The starting design is an antibody Fv set against a nucleotide-binding domain containing protein from Ferroplasma sp. Its structures and binding effects, however plausible, are computed predictions, not measurements.

Target: MISIVVGSMTEITEKQIMYVQKSIANNRKSSKNTVVLYYLRDMHFNRIKNKNFLREISISDTLIMSGGETAYSLLDASGFDYLISGEQIMPLISTGIISGGLFNGLHYIIKGGSIGEIDIYEKMIEYAAENFGTG

Starting design: VH: EVHLVESGGGLVQPGRSLRLSCAASGFTVNDYLMHWVRQAPGKGLEWVSDISAGEDETGYADSVKGRFTVSRDNAKNSLYLQMNSLRGEDTAIYYCAKNKGSGYSILDRGMGVWGQGTTVTVSS VL: DIQMTQSPILLSASVGDRVTITCRASQSTYSALNWYQQRTNGSPRLLIYAVNLLQSGVPSRFSGSGSGTDFTLTINSLQPDDEADYYCQQSNVDYPWTFGAGTRLEIK

A model of the two together, with the target as the first chain:
């Protein structure tokens, strides 16, 4: 299970969301490649303080986080200790393993920098499925 | 089986209060985003209120802000709508609805299970 | 708030037809767009969520499409039981949730 967390609507485009949705629709009811998209900020809910939100994310295998400040805000809320660095798979896209707290043992991908190409989230999903899905 | 039953509707004078209940079975209410939706006679659907999974974070339509309060009782597995300062335009069938998921994912925000509704009539 | 405009208000078609219902949002919904069916004297039923994802138990002749502010519900091979009111609904993260005014589908 792959969870994508963005800080706000300004950190992902509708075209990028469409690519993620097409991937979900095409996989249909495949239980292996479940992808869920979250916004950290929501006018209805305070997601950082909500323990059910953090618990829902914690059942993921991979956590894709868009934006460095968004990523470290979410990690701090989880009570993490440190990140075990892995590969940098593209400029400003780092990977590794989360150590400590509620997200302990989850793989991460942190996307920094600009919005990126239309298929950037699909590429990160494919990387995670190819490289982190060895159970 | 997942099931929702609304109750507490009736005839009430303007300015009065009414409390609606929604009893849930087949699932735990606290695990899901829960909604109130209303439908005036011969009209379309209007979202009224929601309450978050796990926490008491609430949202309201502008037309009911300050007058209506949504709440949840986890021990009774039930949802409530307290309606104060009722007006003629609040006359409707009130539905309780369960979201597909907890509501934290934007891609699972759909009202997947609905009750049969309870009728509220506000008339002088 | 995001206003949802549906068209047509009333649609009449025959069994076997392909029909489309459109929904326009006053602002981007960021793919948080759902479709509901309500038969006479019935409760609403979720058909499509997240623009194009089919709800469990809904026939595959229903489909959704669109992006940004413009969305479409398509019913292929219309059946008698499809006579109902249809509503679009946005569930964007930044705004109160809103429904369209509805489209009545009548079967000849």
């Amino acid at each position: 299970m792959i969870s994508i967390v963005v800080g706000s609507m300004t950190e992902i485009t509708e075209k990028q969301i469409m690519y993620v949705q097409k991937s979900i629709a095409n996989n249909r009811k495949s239980s292996k490649n479940t992808v869920v998209l979250y916004y950290l900020r929501d006018m209805h809910f305070n997601r950082i303080k909500n323990k059910n939100f953090l618990r829902e994310i914690s059942i993921s295998d991979t956590l894709i986080m868009s934006g460095g400040e968004t990523a470290y805000s979410l990690l701090d809320a989880s009570g993490f200790d440190y990140l075990i660095s892995g590969e940098q798979i593209m400029p400003l896209i780092s990977t590794g393993i989360i150590s400590g707290g509620l997200f302990n043992g989850l793989h991460y991908i942190i996307k920094g920098g600009s919005i990126g190409e239309i298929d950037i989230y699909e590429k990160m999903i494919e990387y995670a499925a190819e490289n982190f899905g060895t159970g | 089986e997942v099931h929702l039953v609304e109750s507490g509707g009736g005839l009430v004078q303007p300015g009065r209060s009414l409390r609606l209940s929604c009893a849930a079975s087949g699932f735990t209410v606290n695990d899901y985003l829960m909604h109130w939706v209303r439908q005036a006679p011969g009209k379309g659907l209007e979202w009224v209120s929601d309450i978050s999974a796990g926490e008491d974070e609430t949202g309201y339509a502008d037309s009911v802000k300050g007058r209506f309060t949504v709440s949840r009782d986890n021990a009774k597995n039930s949802l409530y709508l307290q309606m104060n300062s009722l007006r003629g335009e609040d006359t409707a069938i009130y539905y309780c609805a369960k979201n597909k998921g907890s509501g934290y994912s934007i891609l699972d925000r759909g009202m997947g299970v609905w009750g049969q509704g309870t009728t509220v009539t506000v008339s002088s | 708030d995001i206003q949802m405009t549906q068209s047509p208000i009333l649609l009449s078609a025959s069994v076997g037809d392909r029909v489309t219902i459109t929904c326009r949002a006053s602002q981007s919904t960021y793919s948080a767009l759902n479709w509901y069916q309500q038969r006479t004297n019935g409760s609403p039923r979720l058909l499509i969520y997240a623009v194009n994802l089919l709800q469990s138990g809904v026939p595959s002749r229903f489909s959704g499409s669109g992006s940004g502010t413009d969305f479409t519900l398509t019913i292929n091979s219309l059946q008698p039981d499809d006579e109902a009111d249809y509503y679009c609904q946005q569930s964007n993260v930044d705004y109160p949730w809103t429904f369209g005014a509805g489209t009545r589908l009548e079967i000849k």

Residues are numbered sequentially along each chain. H: and L: mark the antibody's heavy and light chains, and unprefixed residues belong to the target.

CDR-H3 lies along a target strand, where H:Ile106 pairs backbones with Leu37 and H:Tyr104 nestles among Tyr38, Arg47, Asn50, Asn52 and Phe53. CDR-H2 and CDR-L3 meet the loop from Asp42 to Asn50, while CDR-L1 and CDR-L2 face the helix bearing Glu14 and Gln21. Each design is compared with the reference, the best so far.

## Design 1

What follows from H:p.Asp50Gly and H:p.Ser52Gly in CDR-H2, with H:p.Ser102Ala in CDR-H3?

Result: The design is predicted to bind worse. H:Asp50 gives up its hydrogen bond to His44, H:Ser52 its contact with Phe45, and H:Ser102 its hydrogen bond to Glu56. The smaller replacements cannot make those side-chain bonds, a plausible cost, though no single change is isolated.

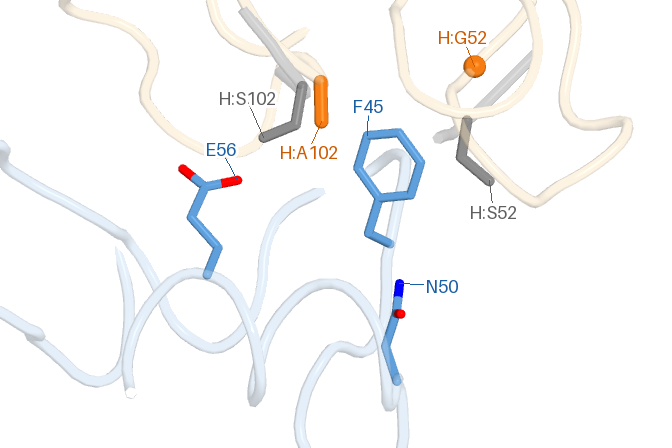
H:p.Ser52Gly and H:p.Ser102Ala near Phe45, Asn50 and Glu56, with old side chains gray, new ones orange and target residues blue. Each close-up shows one of several predicted models, with close polar atoms joined by dashes; the discussion ignores those that don't recur across predictions.

## Design 2

How does L:p.Asn92Pro in CDR-L3 fare?

Result: It ranks lower, and its modelled placement is unreliable. L:Asn92 has no lasting target contact to lose. Proline may distort the backbone next to L:Val93, which binds Met43 by a backbone hydrogen bond, but this is conjecture.

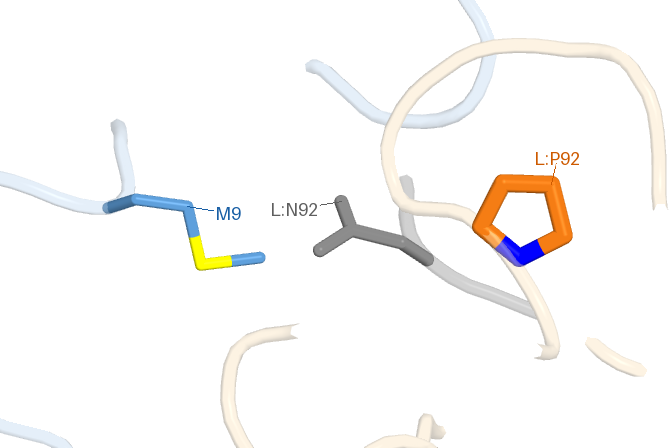
L:p.Asn92Pro, shown with Met9.

## Design 3

What is the effect of H:p.Glu55Gly in CDR-H2, H:p.Ser105Ala in CDR-H3 and L:p.Ser31Gly in CDR-L1?

Result: The combination is predicted to boost binding and becomes the reference. Position H:55 lets go of Asn50, and H:Ala105 stays against Tyr38 without the serine's hydrogen bond to the Leu37 backbone. L:Gly31 bonds to Gln21 through its backbone, and L:Gly68 gains a backbone bond to Glu14. Smaller side chains may let the loops settle closer.

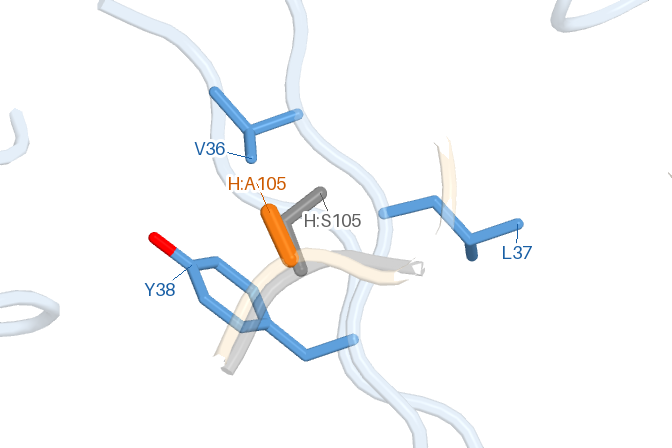
H:p.Ser105Ala beside Val36, Leu37 and Tyr38.

## Design 4

What happens with H:p.Ile106Met and H:p.Asp108Trp in CDR-H3, plus L:p.Tyr30Gln in CDR-L1?

Result: The calculation disfavors the set. H:Met106 keeps the isoleucine's contacts and reaches Ile17, while H:Trp108 only grazes Arg28 and Val36. L:Gln30 retains Met9 but loses the tyrosine's contacts with Glu14 and Ile17, and L:Ala50 no longer bonds to Gln21. A looser fit on the helix may outweigh the additions.

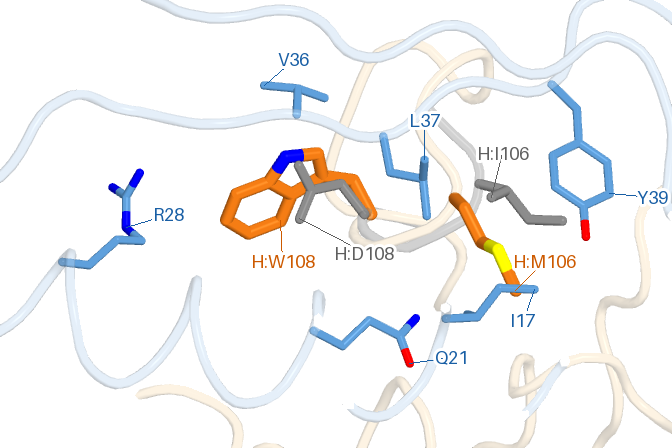
H:p.Ile106Met and H:p.Asp108Trp among Ile17, Arg28, Val36, Leu37 and Tyr39.

## Design 5

How do H:p.Gly103Tyr in CDR-H3, L:p.Ala50Val in CDR-L2 and L:p.Tyr95Phe in CDR-L3 perform together?

Result: They are computed to be unfavorable. H:Tyr103 reaches Phe45 where glycine had no lasting contact, and L:Val50 adds packing to its bond with Gln21, but position L:95 leaves His44. H:Tyr104 also slips from Asn52 and H:Ala105 from Tyr38, suggesting that the added bulk shifts CDR-H3.

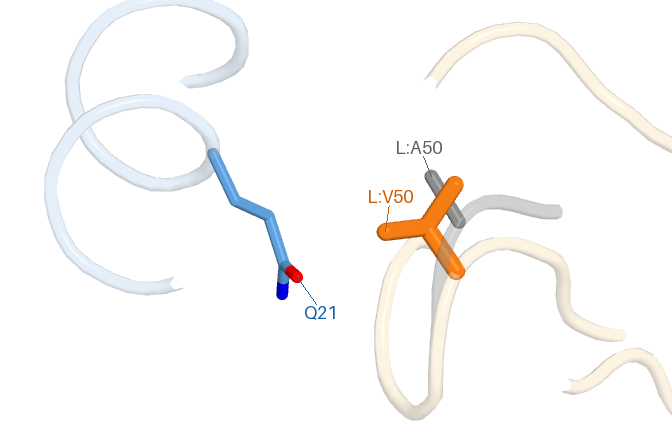
L:p.Ala50Val next to Gln21.

## Design 6

What does H:p.Asp108Tyr do in CDR-H3?

Result: The design ranks about level with the reference, which stays. The tyrosine rests against Val36, whereas the aspartate has no persistent partner. Covering this hydrophobic spot apparently adds little.

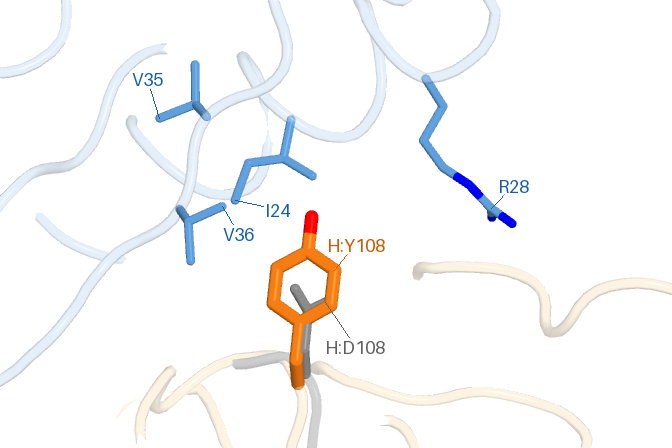
H:p.Asp108Tyr with Ile24, Arg28, Val35 and Val36.

## Design 7

What comes of H:p.Asn30Asp in CDR-H1, combined with the reversions H:p.Ala105Ser and L:p.Gly31Ser?

Result: Together they are predicted to diminish binding. H:Ser105 regains its hydrogen bond to the Leu37 backbone, L:Ser31 bonds to Gln21 in place of the glycine backbone, and H:Asp30 just brushes Asn52. A buried hydroxyl must shed water, so its hydrogen bond need not be a net gain.

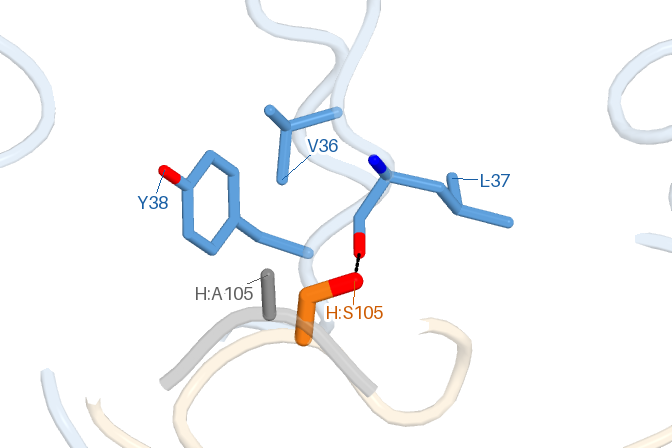
H:p.Ala105Ser beside Val36, Leu37 and Tyr38.

## Design 8

And how does H:p.Asn30Asp fare alone?

Result: It ranks higher and becomes the reference. Neither residue holds a steady target contact. L:Tyr95 and L:Trp97 newly meet Met43, but the contacts do not explain how this distant change helps. The comparison does implicate one or both restored serines in design 7.

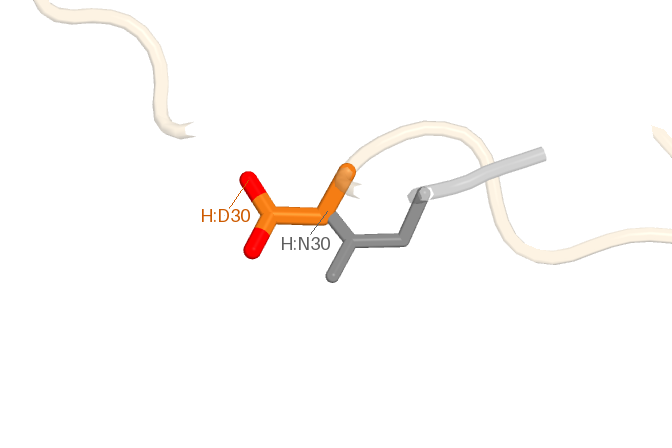
H:p.Asn30Asp, with no target residue near enough to draw.

## Design 9

What is the effect of L:p.Tyr30Arg in CDR-L1?

Result: This design is predicted to bind worse. Arginine hydrogen-bonds to the backbones of Met9 and Ile12 and keeps the tyrosine's packing with Met9 and Ile17, though not Glu14. Meanwhile, L:Asp94 loses its bond to His44, and L:Tyr95 and L:Trp97 leave Met43. In this setting, the CDR-L3 losses may outweigh the new bonds.

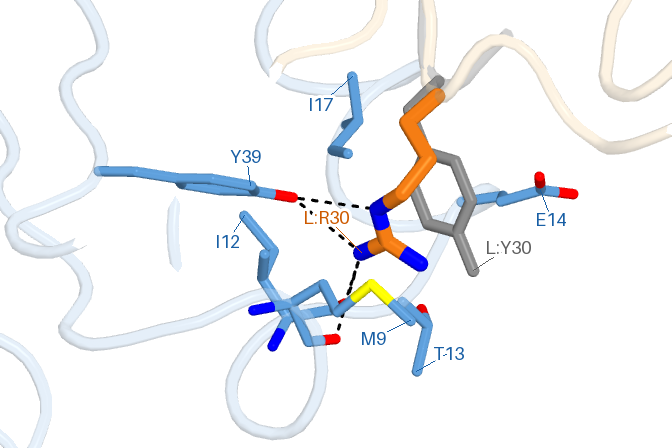
L:p.Tyr30Arg near Met9, Ile12, Glu14 and Ile17.

## Design 10

What does the framework change L:p.Tyr49Phe bring?

Result: It is disfavored by the calculation. Removing the hydroxyl removes a hydrogen bond to Arg28, a likely cause. There are distant losses too, including the H:Glu57 salt bridge with Arg47 and the L:Asp94 bond to His44.

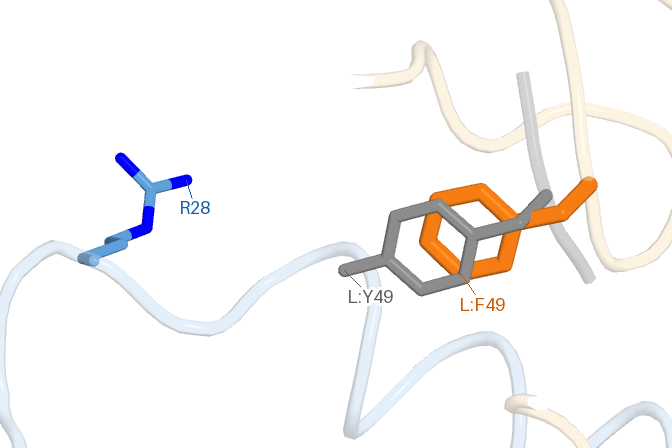
L:p.Tyr49Phe facing Arg28.

## Design 11

What happens when L:p.Tyr30Arg is joined by L:p.Ala32Val in CDR-L1 and H:p.Asp108Gln in CDR-H3?

Result: The trio is computed to be favorable and becomes the reference. L:Arg30 lies against Met9 and bonds to its backbone, giving up Glu14 and Ile17. H:Gln108 only skims Val36, and L:Val32, like the alanine, makes no lasting target contact.

H:Leu107 gains Gln21 and L:Asp94 trades His44 for Met43, while the H:Arg109 salt bridge with Asp42 and the L:Val93 backbone bond with Met43 disappear. Valine might brace the loop, or glutamine might help by removing a charge, but their contributions are not separated.

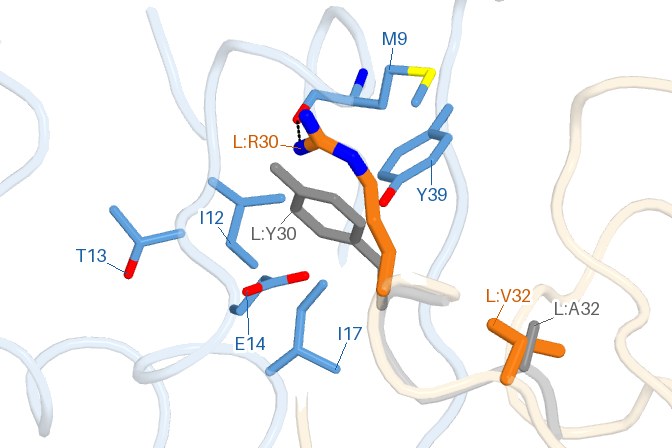
L:p.Tyr30Arg and L:p.Ala32Val near Met9, Ile12, Glu14, Ile17 and Tyr39.

## Design 12

How does H:p.Gly112Asp in CDR-H3 fare?

Result: It ranks far lower. Neither residue engages the target, so contacts offer no explanation. The loop may need glycine's flexibility or lack room for a charged side chain.

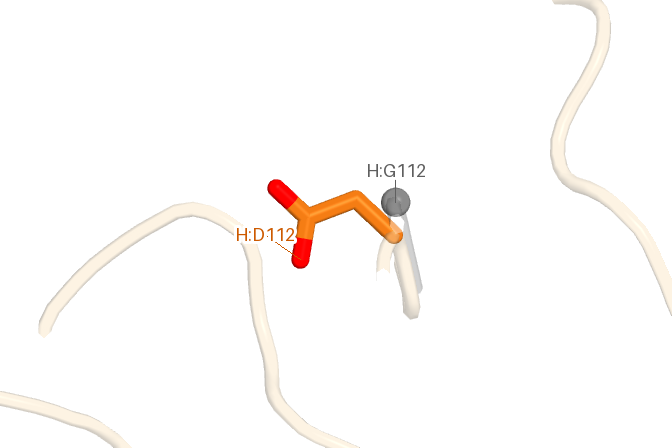
H:p.Gly112Asp, with no target residue close enough to show.

## Design 13

What follows from the reversion L:p.Arg30Tyr?

Result: It is predicted to diminish binding greatly. Tyrosine again covers Met9, Glu14 and Ile17, but the bond to the Met9 backbone goes, as do the contacts of L:Leu53 with Ile24 and L:Asp94 with Met43. Read with design 9, this suggests that arginine's advantage depends on L:Val32, H:Gln108 or both.

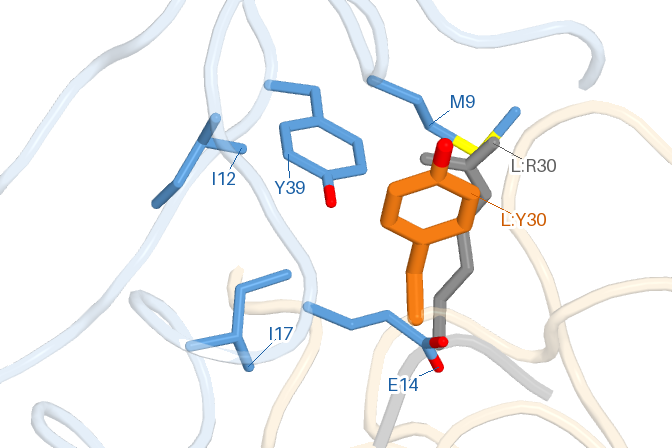
L:p.Arg30Tyr near Met9, Glu14, Ile17 and Tyr39.

## Design 14

What does H:p.Lys100Leu do in CDR-H3?

Result: Predicted binding is essentially unchanged, and the reference stands. Neither side chain keeps contact with the target, so the positive charge here seems dispensable.

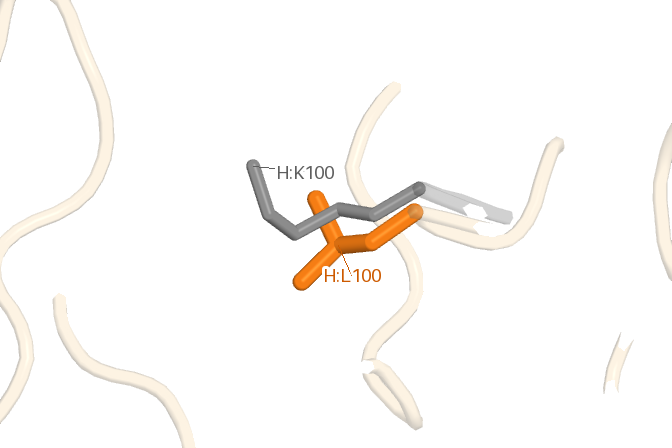
H:p.Lys100Leu, with no target residue within drawing range.

## Design 15

What is the outcome of H:p.Gly54Ser in CDR-H2, H:p.Ala105Asn in CDR-H3 and L:p.Tyr49Ile in the framework?

Result: The design is predicted to bind far worse. Position H:54 loses a faint contact with Asn52, L:49 loses one with Arg28, and the H:Glu57 salt bridge with Arg47 breaks. H:Asn105 touches Val36 as well as Tyr38, possibly crowding a polar group against the strand, but the blame cannot be apportioned.

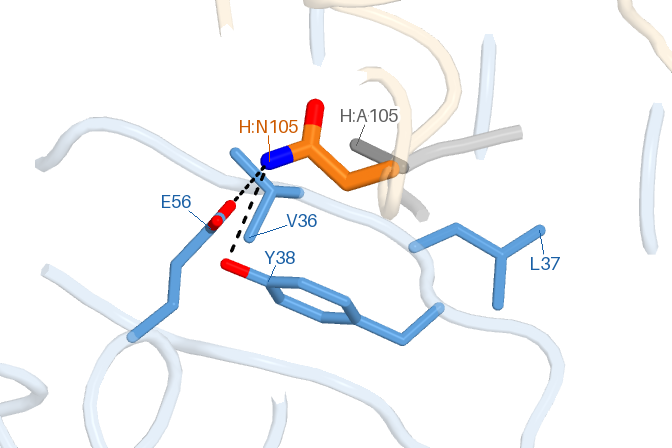
H:p.Ala105Asn with Val36, Leu37, Tyr38 and Glu56.

## The final design and what the target wants

The best overall is design 11, which ranks far higher than the start and has a confidently modelled interface. It carries H:p.Asn30Asp, H:p.Glu55Gly, H:p.Ser105Ala, H:p.Asp108Gln, L:p.Tyr30Arg, L:p.Ser31Gly and L:p.Ala32Val.

Final design: VH: EVHLVESGGGLVQPGRSLRLSCAASGFTVDDYLMHWVRQAPGKGLEWVSDISAGGDETGYADSVKGRFTVSRDNAKNSLYLQMNSLRGEDTAIYYCAKNKGSGYAILQRGMGVWGQGTTVTVSS VL: DIQMTQSPILLSASVGDRVTITCRASQSTRGVLNWYQQRTNGSPRLLIYAVNLLQSGVPSRFSGSGSGTDFTLTINSLQPDDEADYYCQQSNVDYPWTFGAGTRLEIK

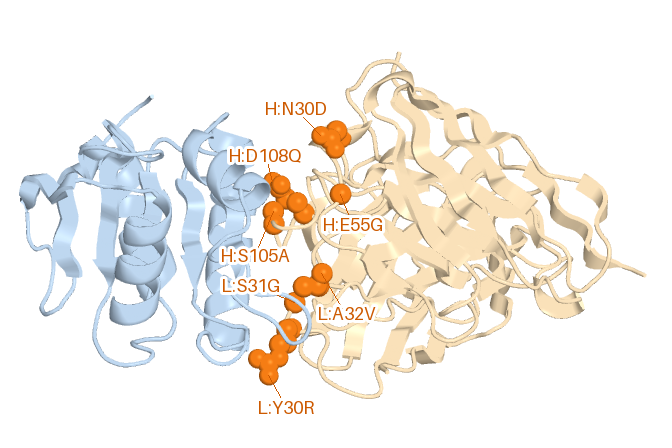
The whole final complex, with the target pale blue, the binder pale orange and side chains that differ from the start as orange spheres.

The predictions favor a largely hydrophobic CDR-H3 along the target strand: aromatic H:Tyr104 among Tyr38, Arg47 and Phe53, small H:Ala105 against Tyr38, and aliphatic H:Ile106 and H:Leu107 over Leu37, Tyr39 and Ile24. Around this core, H:Glu57 offers Arg47 an opposite charge and H:Ser102 offers Glu56 a hydroxyl. Some of these residues, including H:Tyr104, H:Leu107 and H:Glu57, are never varied, so their roles are inferred from contacts.

On the light chain, the predictions favor backbone bonds to Gln21 from L:Gly31 and L:Ala50, with L:Leu53 on the helix and L:Val93 against Tyr39. Arginine at L:30, bonding to the Met9 backbone, is preferred only alongside the other changes of design 11. Aspartate is favored at H:30, for reasons that remain unclear.

The calculations argue against aspartate at H:112, phenylalanine at L:49 and, less certainly, proline at L:92. Combinations that strip side chains from H:50, H:52 and H:102, or put polar ones at H:105, also rank lower. Extra contacts alone are no guide, because each side chain has to suit the loop that carries it.